The nanobody covered a patch of strands and loops near the C-terminus of its target, a CRISPR-associated protein of the Csx3 family, along with part of a loop near the N-terminus.

Target sequence: MKEDVLFELEEKEKYTILSFRMEKNLVPSALYNLSPPNVNTRKGLILNGRGPIWLYAFLVHFYHPTPFLAVYDPRVGAVVIASHVPEFRPGDVLDIYLGEG

Starting nanobody: EVQLVESGGGVVQPGRSLRLSCAASGFPLSLFAMHWVRQAPGKGLEWIGNIRYDGRTNYNPSLKSLVTISRDDSTNTLYLQMNSLRAEDTAIYYCARSVLPGSTSLSYFNYWGKGTLVTVSS

Predicted starting complex, target first:
């Protein structure tokens, strides 16, 4: 199938949530045609989904230009990975609950 | 730079009410779990309660009927309302930010204010 990863955006007041899920048996060549959605670059971005390590690495790199980028872990919260604004730094944990994922 | 500054402490009579403030700077208060903690003279730290991202509050069961935590996102300020104060409520009151939002363990509080003293005395 052409859409191996399904994306959904939810824009909030202070950040955007990019949720993703994948069909079974995702292989690395899925990256050849991956086209993640455009996001509001004035807001921080939270990645929310289940996927392989290399997909997360790809998305983190792809969205690095956002003001801050966090990854949601249901056991912890939204962990800031990168930030271009002084309000956040890598390792900060935002108090956000998006479900058990 | 993250800073937390408590205010509103002082000497109050038993039975009165008092509201403490915690002015936060360097981060948006509403995106972090925020806590109130107190330390009575000669005692250990006692967790009072917290407020979560969605405004939900949790309280130490022994204090639940006496305290209310709130925040004002427009002024980036956290509040502790205390009612029916007693001499045993004499303490230094701190606000704190946790490194693990879901935990109430004091060992996970990495930013603290300097505290504000409340003395309940006739």
């Amino acid at each position: 199938m052409k859409e191996d990863v399904l994306f959904e955006l939810e824009e909030k007041e202070k950040y955007t949530i990019l949720s993703f899920r994948m069909e079974k048996n995702l292989v690395p060549s899925a990256l050849y045609n991956l086209s993640p959605p455009n996001v509001n670059t004035r807001k921080g971005l939270i990645l929310n989904g289940r996927g392989p390590i290399w997909l997360y690495a790809f998305l983190v790199h792809f969205y690095h230009p956002t003001p801050f980028l966090a990854v949601y872990d249901p056991r912890v919260g939204a962990v800031v990975i990168a930030s271009h604004v002084p309000e956040f730094r890598p390792g900060d944990v935002l108090d956000i609950y998006l479900g058990e994922g | 730079e993250v800073q937390l500054v408590e205010s509103g402490g002082g000497v109050v009579q038993p039975g009165r009410s008092l509201r403490l403030s915690c002015a936060a700077s360097g981060f948006p208060l509403s995106l972090f779990a925020m806590h109130w903690v107190r330390q009575a003279p000669g005692k250990g730290l006692e967790w009072i309660g917290n407020i979560r991202y969605d405004g939900r509050t949790n309280y130490n069961p022994s204090l639940k009927s006496l305290v209310t935590i709130s925040r004002d996102d427009s002024t980036n300020t956290l509040y502790l309302q205390m009612n029916s104060l007693r001499a045993e409520d004499t303490a230094i009151y701190y606000c704190a930010r946790s490194v693990l939002p879901g935990s109430t363990s004091l060992s996970y509080f990495n930013y603290w204010g300097k505290g504000t003293l409340v003395t309940v005395s006739s």

Residues are numbered sequentially along each chain, not by an antibody scheme. In the starting complex, target D95 met binder L31, A33, R52, Y53 and P101, while target F88 lay against binder P28, L31 and F32. F32 also covered the target strand from D92 to L94. Binder R97 formed a salt bridge with target D92, and binder Y111 hydrogen-bonded to target R89. All structures and binding outcomes here were predicted by computer, not measured.

## Mutant 1: S30D, G102Y

S30 in CDR1 hydrogen-bonded to target K14, while G102 in CDR3 had no lasting contact. The mutant was predicted to bind more tightly and became the working design. D30 formed a salt bridge with K14, and Y102 lay against target R75, V76 and G77 and hydrogen-bonded to the backbone of target I96. The charge pairing, the newly covered surface or both could have supplied the gain.

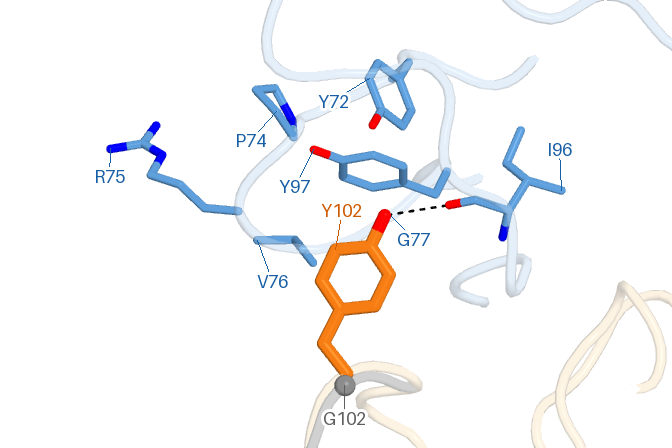
G102Y near target R75, V76, G77 and I96, with the old side chain gray, the new one orange and target residues blue. Each close-up shows one of several predicted models, with close polar atoms joined by dashes; a bond that most other predictions lack is treated as absent in the text.

## Mutant 2: G55D, L100I

G55 in CDR2 made no steady contact, and L100 in CDR3 grazed target V76. The pair was computed to be unfavorable and was dropped. D55 found no partner and I100 still grazed V76, but binder Y53 lost a hydrogen bond to the target Y97 backbone, and Y102 lost its contacts with target G77 and I96. This suggested an indirect effect on neighboring loop residues.

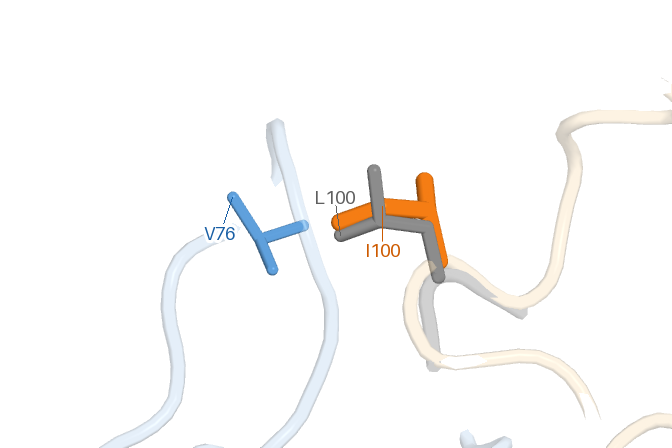
L100I beside target V76.

## Mutant 3: P101R

P101 in CDR3 rested against target V93 and D95. Arginine here was predicted to weaken binding, so proline stayed. R101 hydrogen-bonded to target Y72 and the backbones of P74 and V76, and touched G77 and D95. However, the V93 contact disappeared, and binder Y102 lost its hold on target V76, G77 and I96. The new bonds probably did not repay the loss of a compact, rigid residue that positioned the loop.

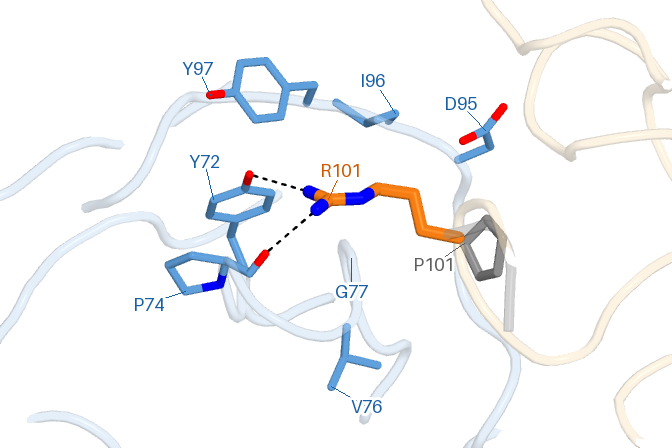
P101R among target Y72, P74, V76, G77 and D95.

## Mutant 4: L100I

L100, in light contact with target V76, was now replaced alone. The mutant was predicted to bind much more weakly and was discarded. I100 kept that faint contact, while Y102 again lost target G77 and its bond to the I96 backbone. Isoleucine branches closer to the main chain than leucine and may have distorted CDR3. The contacts did not explain why the penalty was milder alongside G55D.

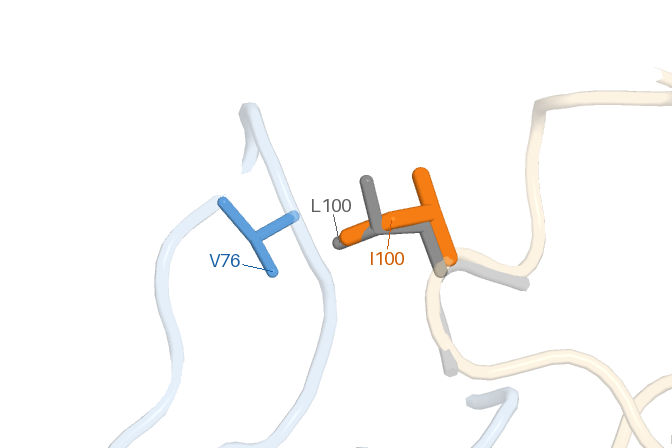
The L100I substitution with target V76.

## Mutant 5: F109M

F109 in CDR3 had no persistent contact with the target. Methionine left predicted binding essentially unchanged and was not adopted. M109 made no contact either, so the aromatic ring appeared unnecessary for this interface.

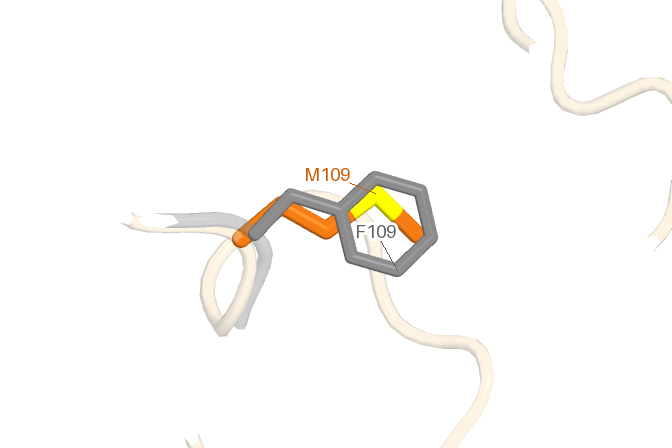
F109M, with no target residue near enough to draw.

## Mutant 6: R56K, T104R

Neither R56 in CDR2 nor T104 in CDR3 engaged the target steadily. Together the substitutions were computed to be neutral, and the working design stood. K56 and R104 likewise found no partners, which probably left the added positive charge with little to act on.

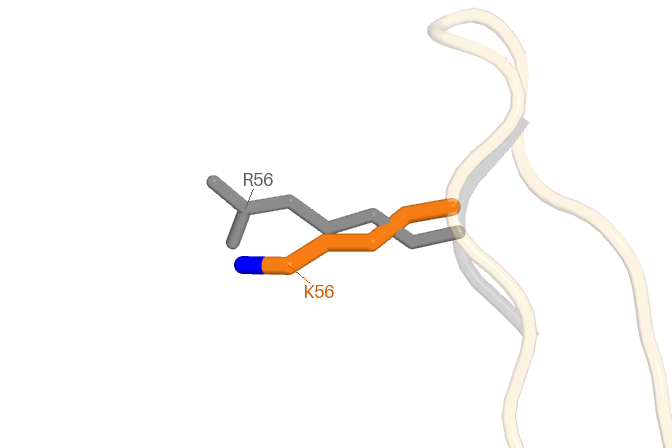
R56K, with no target residue in drawing range.

## Mutant 7: A33H, Y53N

A33 in CDR1 touched target D95. Y53 in CDR2 lay along target D95, I96 and Y97, bonding to D95 through its own backbone and also to the backbone of Y97. The pair was predicted to diminish binding sharply and was rejected. H33 and N53 both contacted D95, with N53 adding a bond to its backbone, but position 53 no longer reached I96 or Y97. Binder Y102 also lost target G77 and I96. Loss of the aromatic surface, crowding by histidine or both may have been responsible.

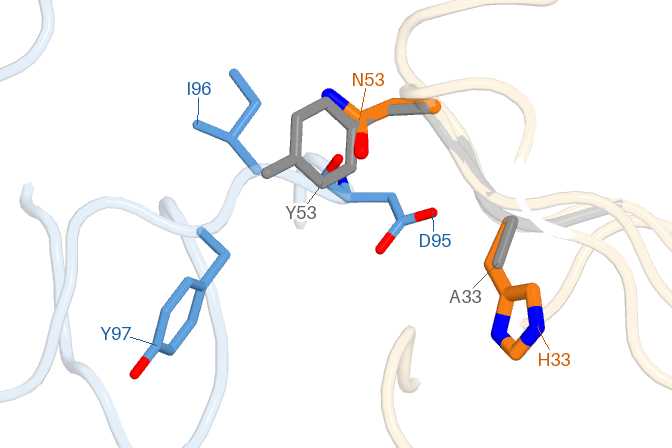
Y53N and A33H beside target D95, I96 and Y97.

## Mutant 8: T104R

T104, which had no stable target partner, was next changed by itself. Predicted binding hardly moved, and threonine was retained. R104 remained unengaged, as in mutant 6, suggesting that this part of CDR3 lay outside the interface.

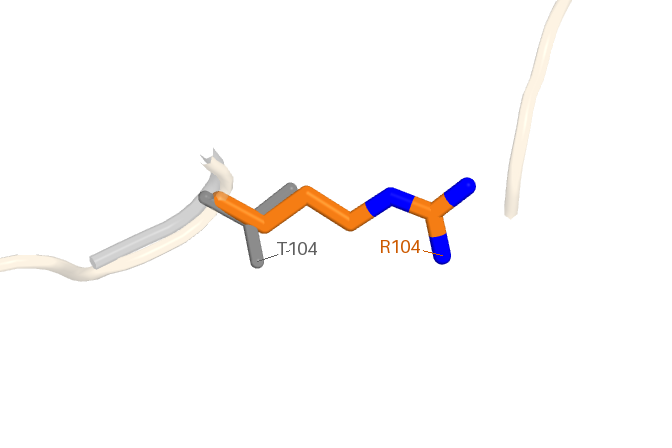
T104R, with no target residue close enough to show.

## Mutant 9: L106I

L106 in CDR3 also lacked a steady contact. The mutant was predicted to bind about as tightly as the working design, which was kept. I106 gained no contact. The exchange that was costly at position 100 was tolerated here, perhaps because it lay farther along the loop from P101 and Y102.

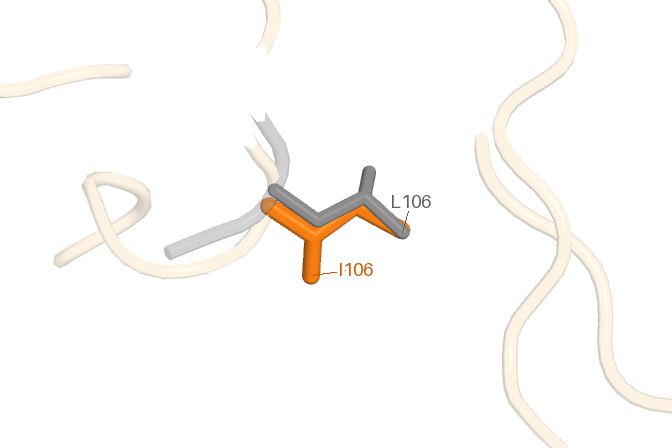
L106I, with no target residue near enough to appear.

## Mutant 10: L31Y, R52E

L31 in CDR1 nestled against target K14, Y15 and F88 and shared a backbone hydrogen bond with target D95. R52 in CDR2 lay against D95 and formed a salt bridge with it. The substitutions were computed to be strongly unfavorable and were dropped. The mutant could not be placed reliably, so its contacts were unknown. Glutamate might have repelled D95, and tyrosine might have fitted the leucine site poorly.

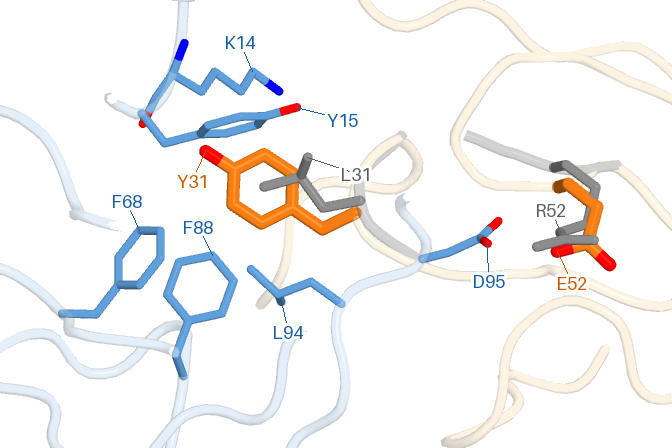
L31Y and R52E laid onto the working design's pose, near target K14, Y15, F88 and D95.

## Mutant 11: L31G, R52N

Smaller residues replaced the same leucine, beside target K14, Y15 and F88, and the same arginine, paired with target D95. Much weaker binding was predicted, and neither change was kept. Again no trustworthy bound structure emerged. Glycine removed a hydrophobic side chain and asparagine removed a positive charge, and either could have undermined the interface.

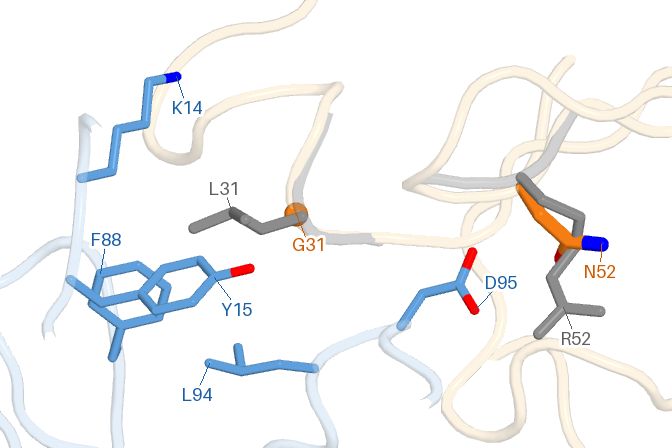
L31G and R52N superimposed on the working design's pose, with target K14, Y15, F88 and D95.

## Mutant 12: Y102R

Y102 lay against target R75, V76 and G77 and bonded to the I96 backbone. Arginine was computed to make little difference, so tyrosine stayed. R102 preserved the V76 contact and the I96 bond, and added hydrogen bonds to target Y72 and the P74 backbone. A long side chain with a hydrogen-bonding tip apparently served about as well as the ring.

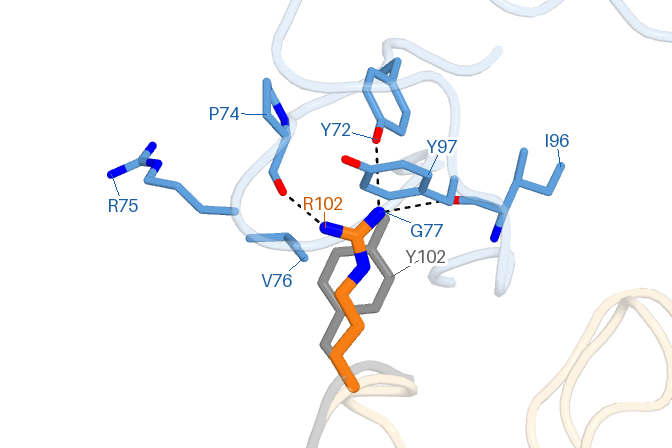
Y102R among target Y72, P74, V76 and I96.

## Mutant 13: P28A, R52L

P28 in CDR1 sat against target E87 and F88, and R52 paired with target D95. This combination was predicted to weaken binding greatly and was set aside. Its placement was too uncertain to assign contacts. Every mutant lacking R52 had fared this way, which pointed to the salt bridge, but each also carried a CDR1 substitution that could have done the damage.

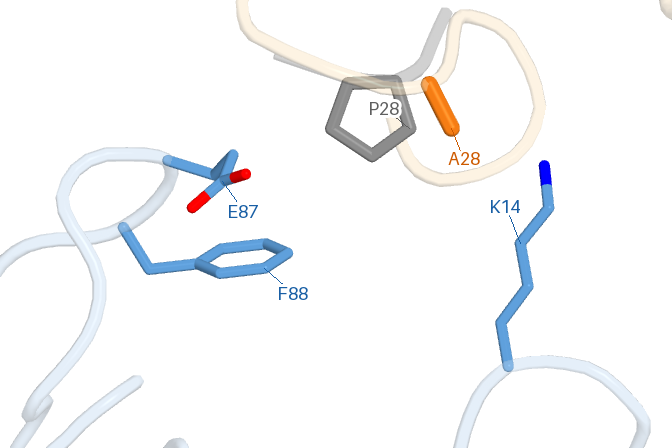
P28A overlaid on the working design's pose, near target K14, E87 and F88.

## Mutant 14: Y53N, L100Q

Y53 spanned target D95 to Y97, and L100 brushed target V76. The mutant was predicted to bind more weakly and was not carried forward. Q100 hydrogen-bonded to the target R75 backbone, while N53 held D95 but gave up I96 and Y97. As in mutant 7, new polar bonds may have been a poor trade for the tyrosine's reach, although L100Q could also have contributed.

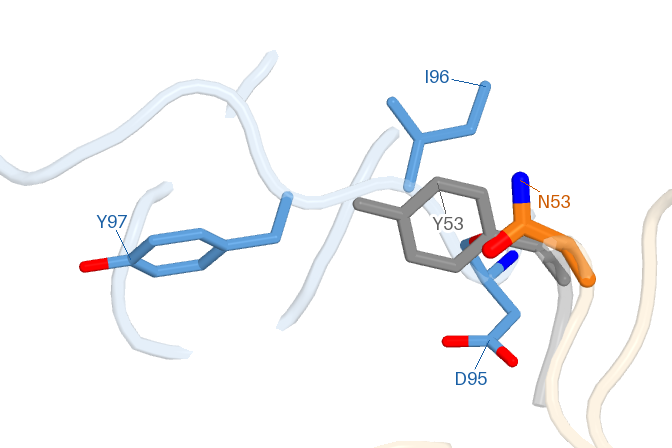
Y53N next to target D95, I96 and Y97.

## Mutant 15: D54E

D54 in CDR2 made no steady contact with the target. The substitution was predicted to boost binding and joined the working design. E54 had no target partner either, and binder A33 lost target D95, Y53 lost its bond to the target Y97 backbone, and Y102 lost target R75. These contacts did not explain the gain.

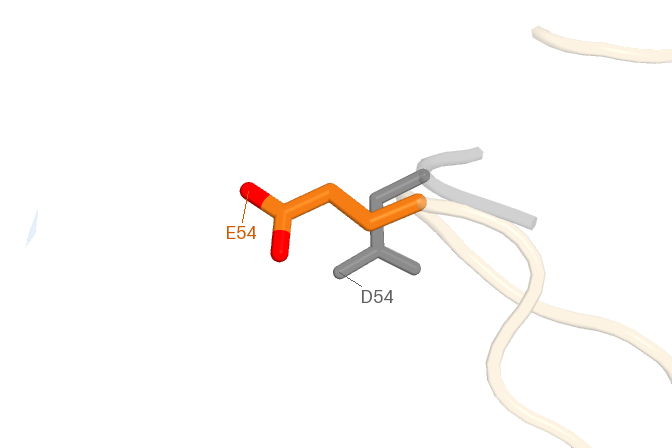
D54E, with no target residue close enough to draw.

## Mutant 16: P101S, Y102N

In the new working design, P101 touched target V93 and D95, and Y102 touched target V76. Replacing both was computed to be unfavorable, so both stayed. S101 kept D95 and bonded to the V76 backbone, and N102 bonded to the target R75 backbone. Binder F32 and A33 gained contacts with target V93 and D95, respectively. The small polar residues probably could not make up for lost nonpolar contact or loop rigidity.

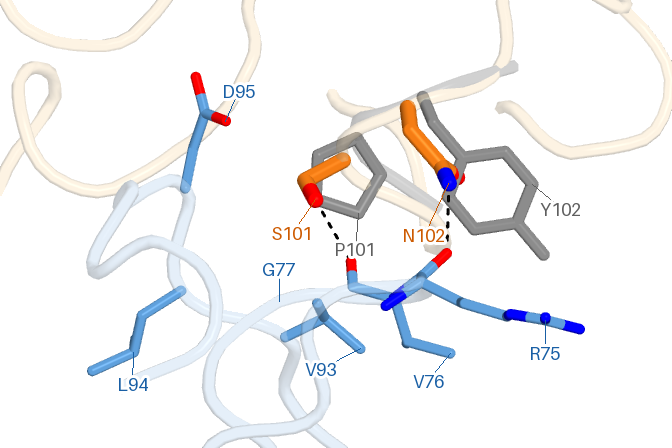
P101S and Y102N near target R75, V76, V93 and D95.

## Mutant 17: G55D

G55, still without a lasting target contact, was changed alone. No appreciable change in binding was predicted, and glycine remained. D55 made no contact. This fitted L100I being the liability in mutant 2, although the neighboring position 54 had changed since then.

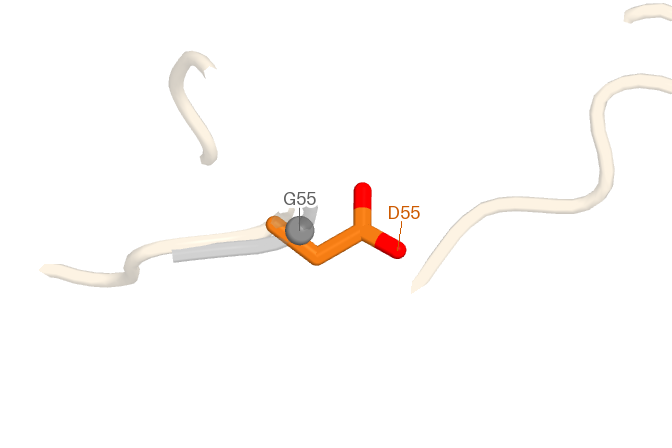
G55D, with no target residue within drawing distance.

## Mutant 18: L31N

L31 leaned on target F88 and shared its backbone hydrogen bond with target D95. Asparagine was predicted to diminish binding severely and was rejected. No dependable pose was obtained. Because R52 was intact, the loss could be traced to position 31, where a polar amide was probably a poor partner for the F88 ring.

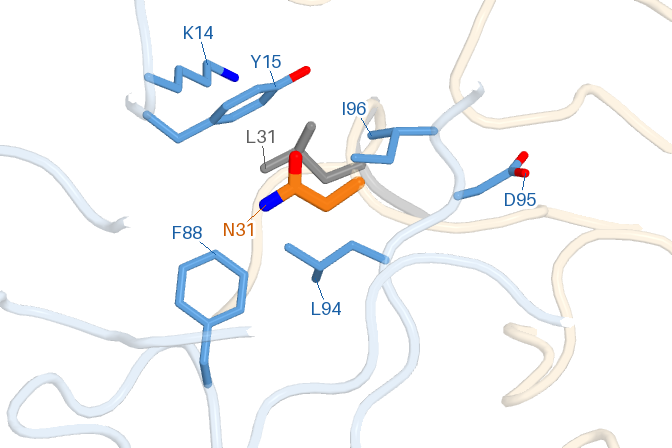
L31N laid onto the working design's pose, near target Y15, F88, L94 and D95.

## The resulting design

The best design was mutant 15, carrying S30D, D54E and G102Y. It was predicted to bind far more tightly than the starting nanobody, with a confidently modelled interface.

Final sequence: EVQLVESGGGVVQPGRSLRLSCAASGFPLDLFAMHWVRQAPGKGLEWIGNIRYEGRTNYNPSLKSLVTISRDDSTNTLYLQMNSLRAEDTAIYYCARSVLPYSTSLSYFNYWGKGTLVTVSS

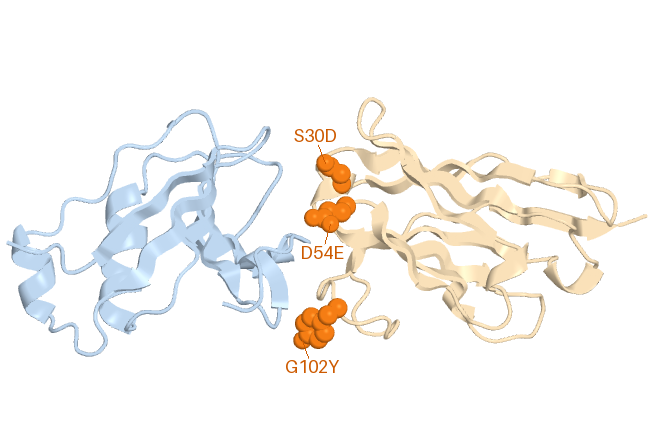
The final complex, with the target pale blue, the binder pale orange and side chains that differ from the start as orange spheres.

The predictions favored a binder that surrounded target D95 and covered target F88 with nonpolar side chains. Leucine at binder position 31 had the most direct support. A positive R52 facing D95 and an aromatic Y53 reaching target I96 and Y97 also appeared important, though neither was changed alone. Binder P28, F32, R97 and Y111 completed the interface without being tested individually.

In CDR3, the predictions favored leucine at 100, proline at 101 and a large residue, tyrosine or arginine, at 102 against target V76. An acidic residue at 30, facing target K14, was favorable together with Y102, and glutamate was preferred to aspartate at 54 for no evident reason. The substitutions tried at 55, 56, 104, 106 and 109 offered no predicted gain. The changes to avoid were a polar residue at 31, isoleucine at 100, and trades of existing nonpolar contact for extra hydrogen bonds.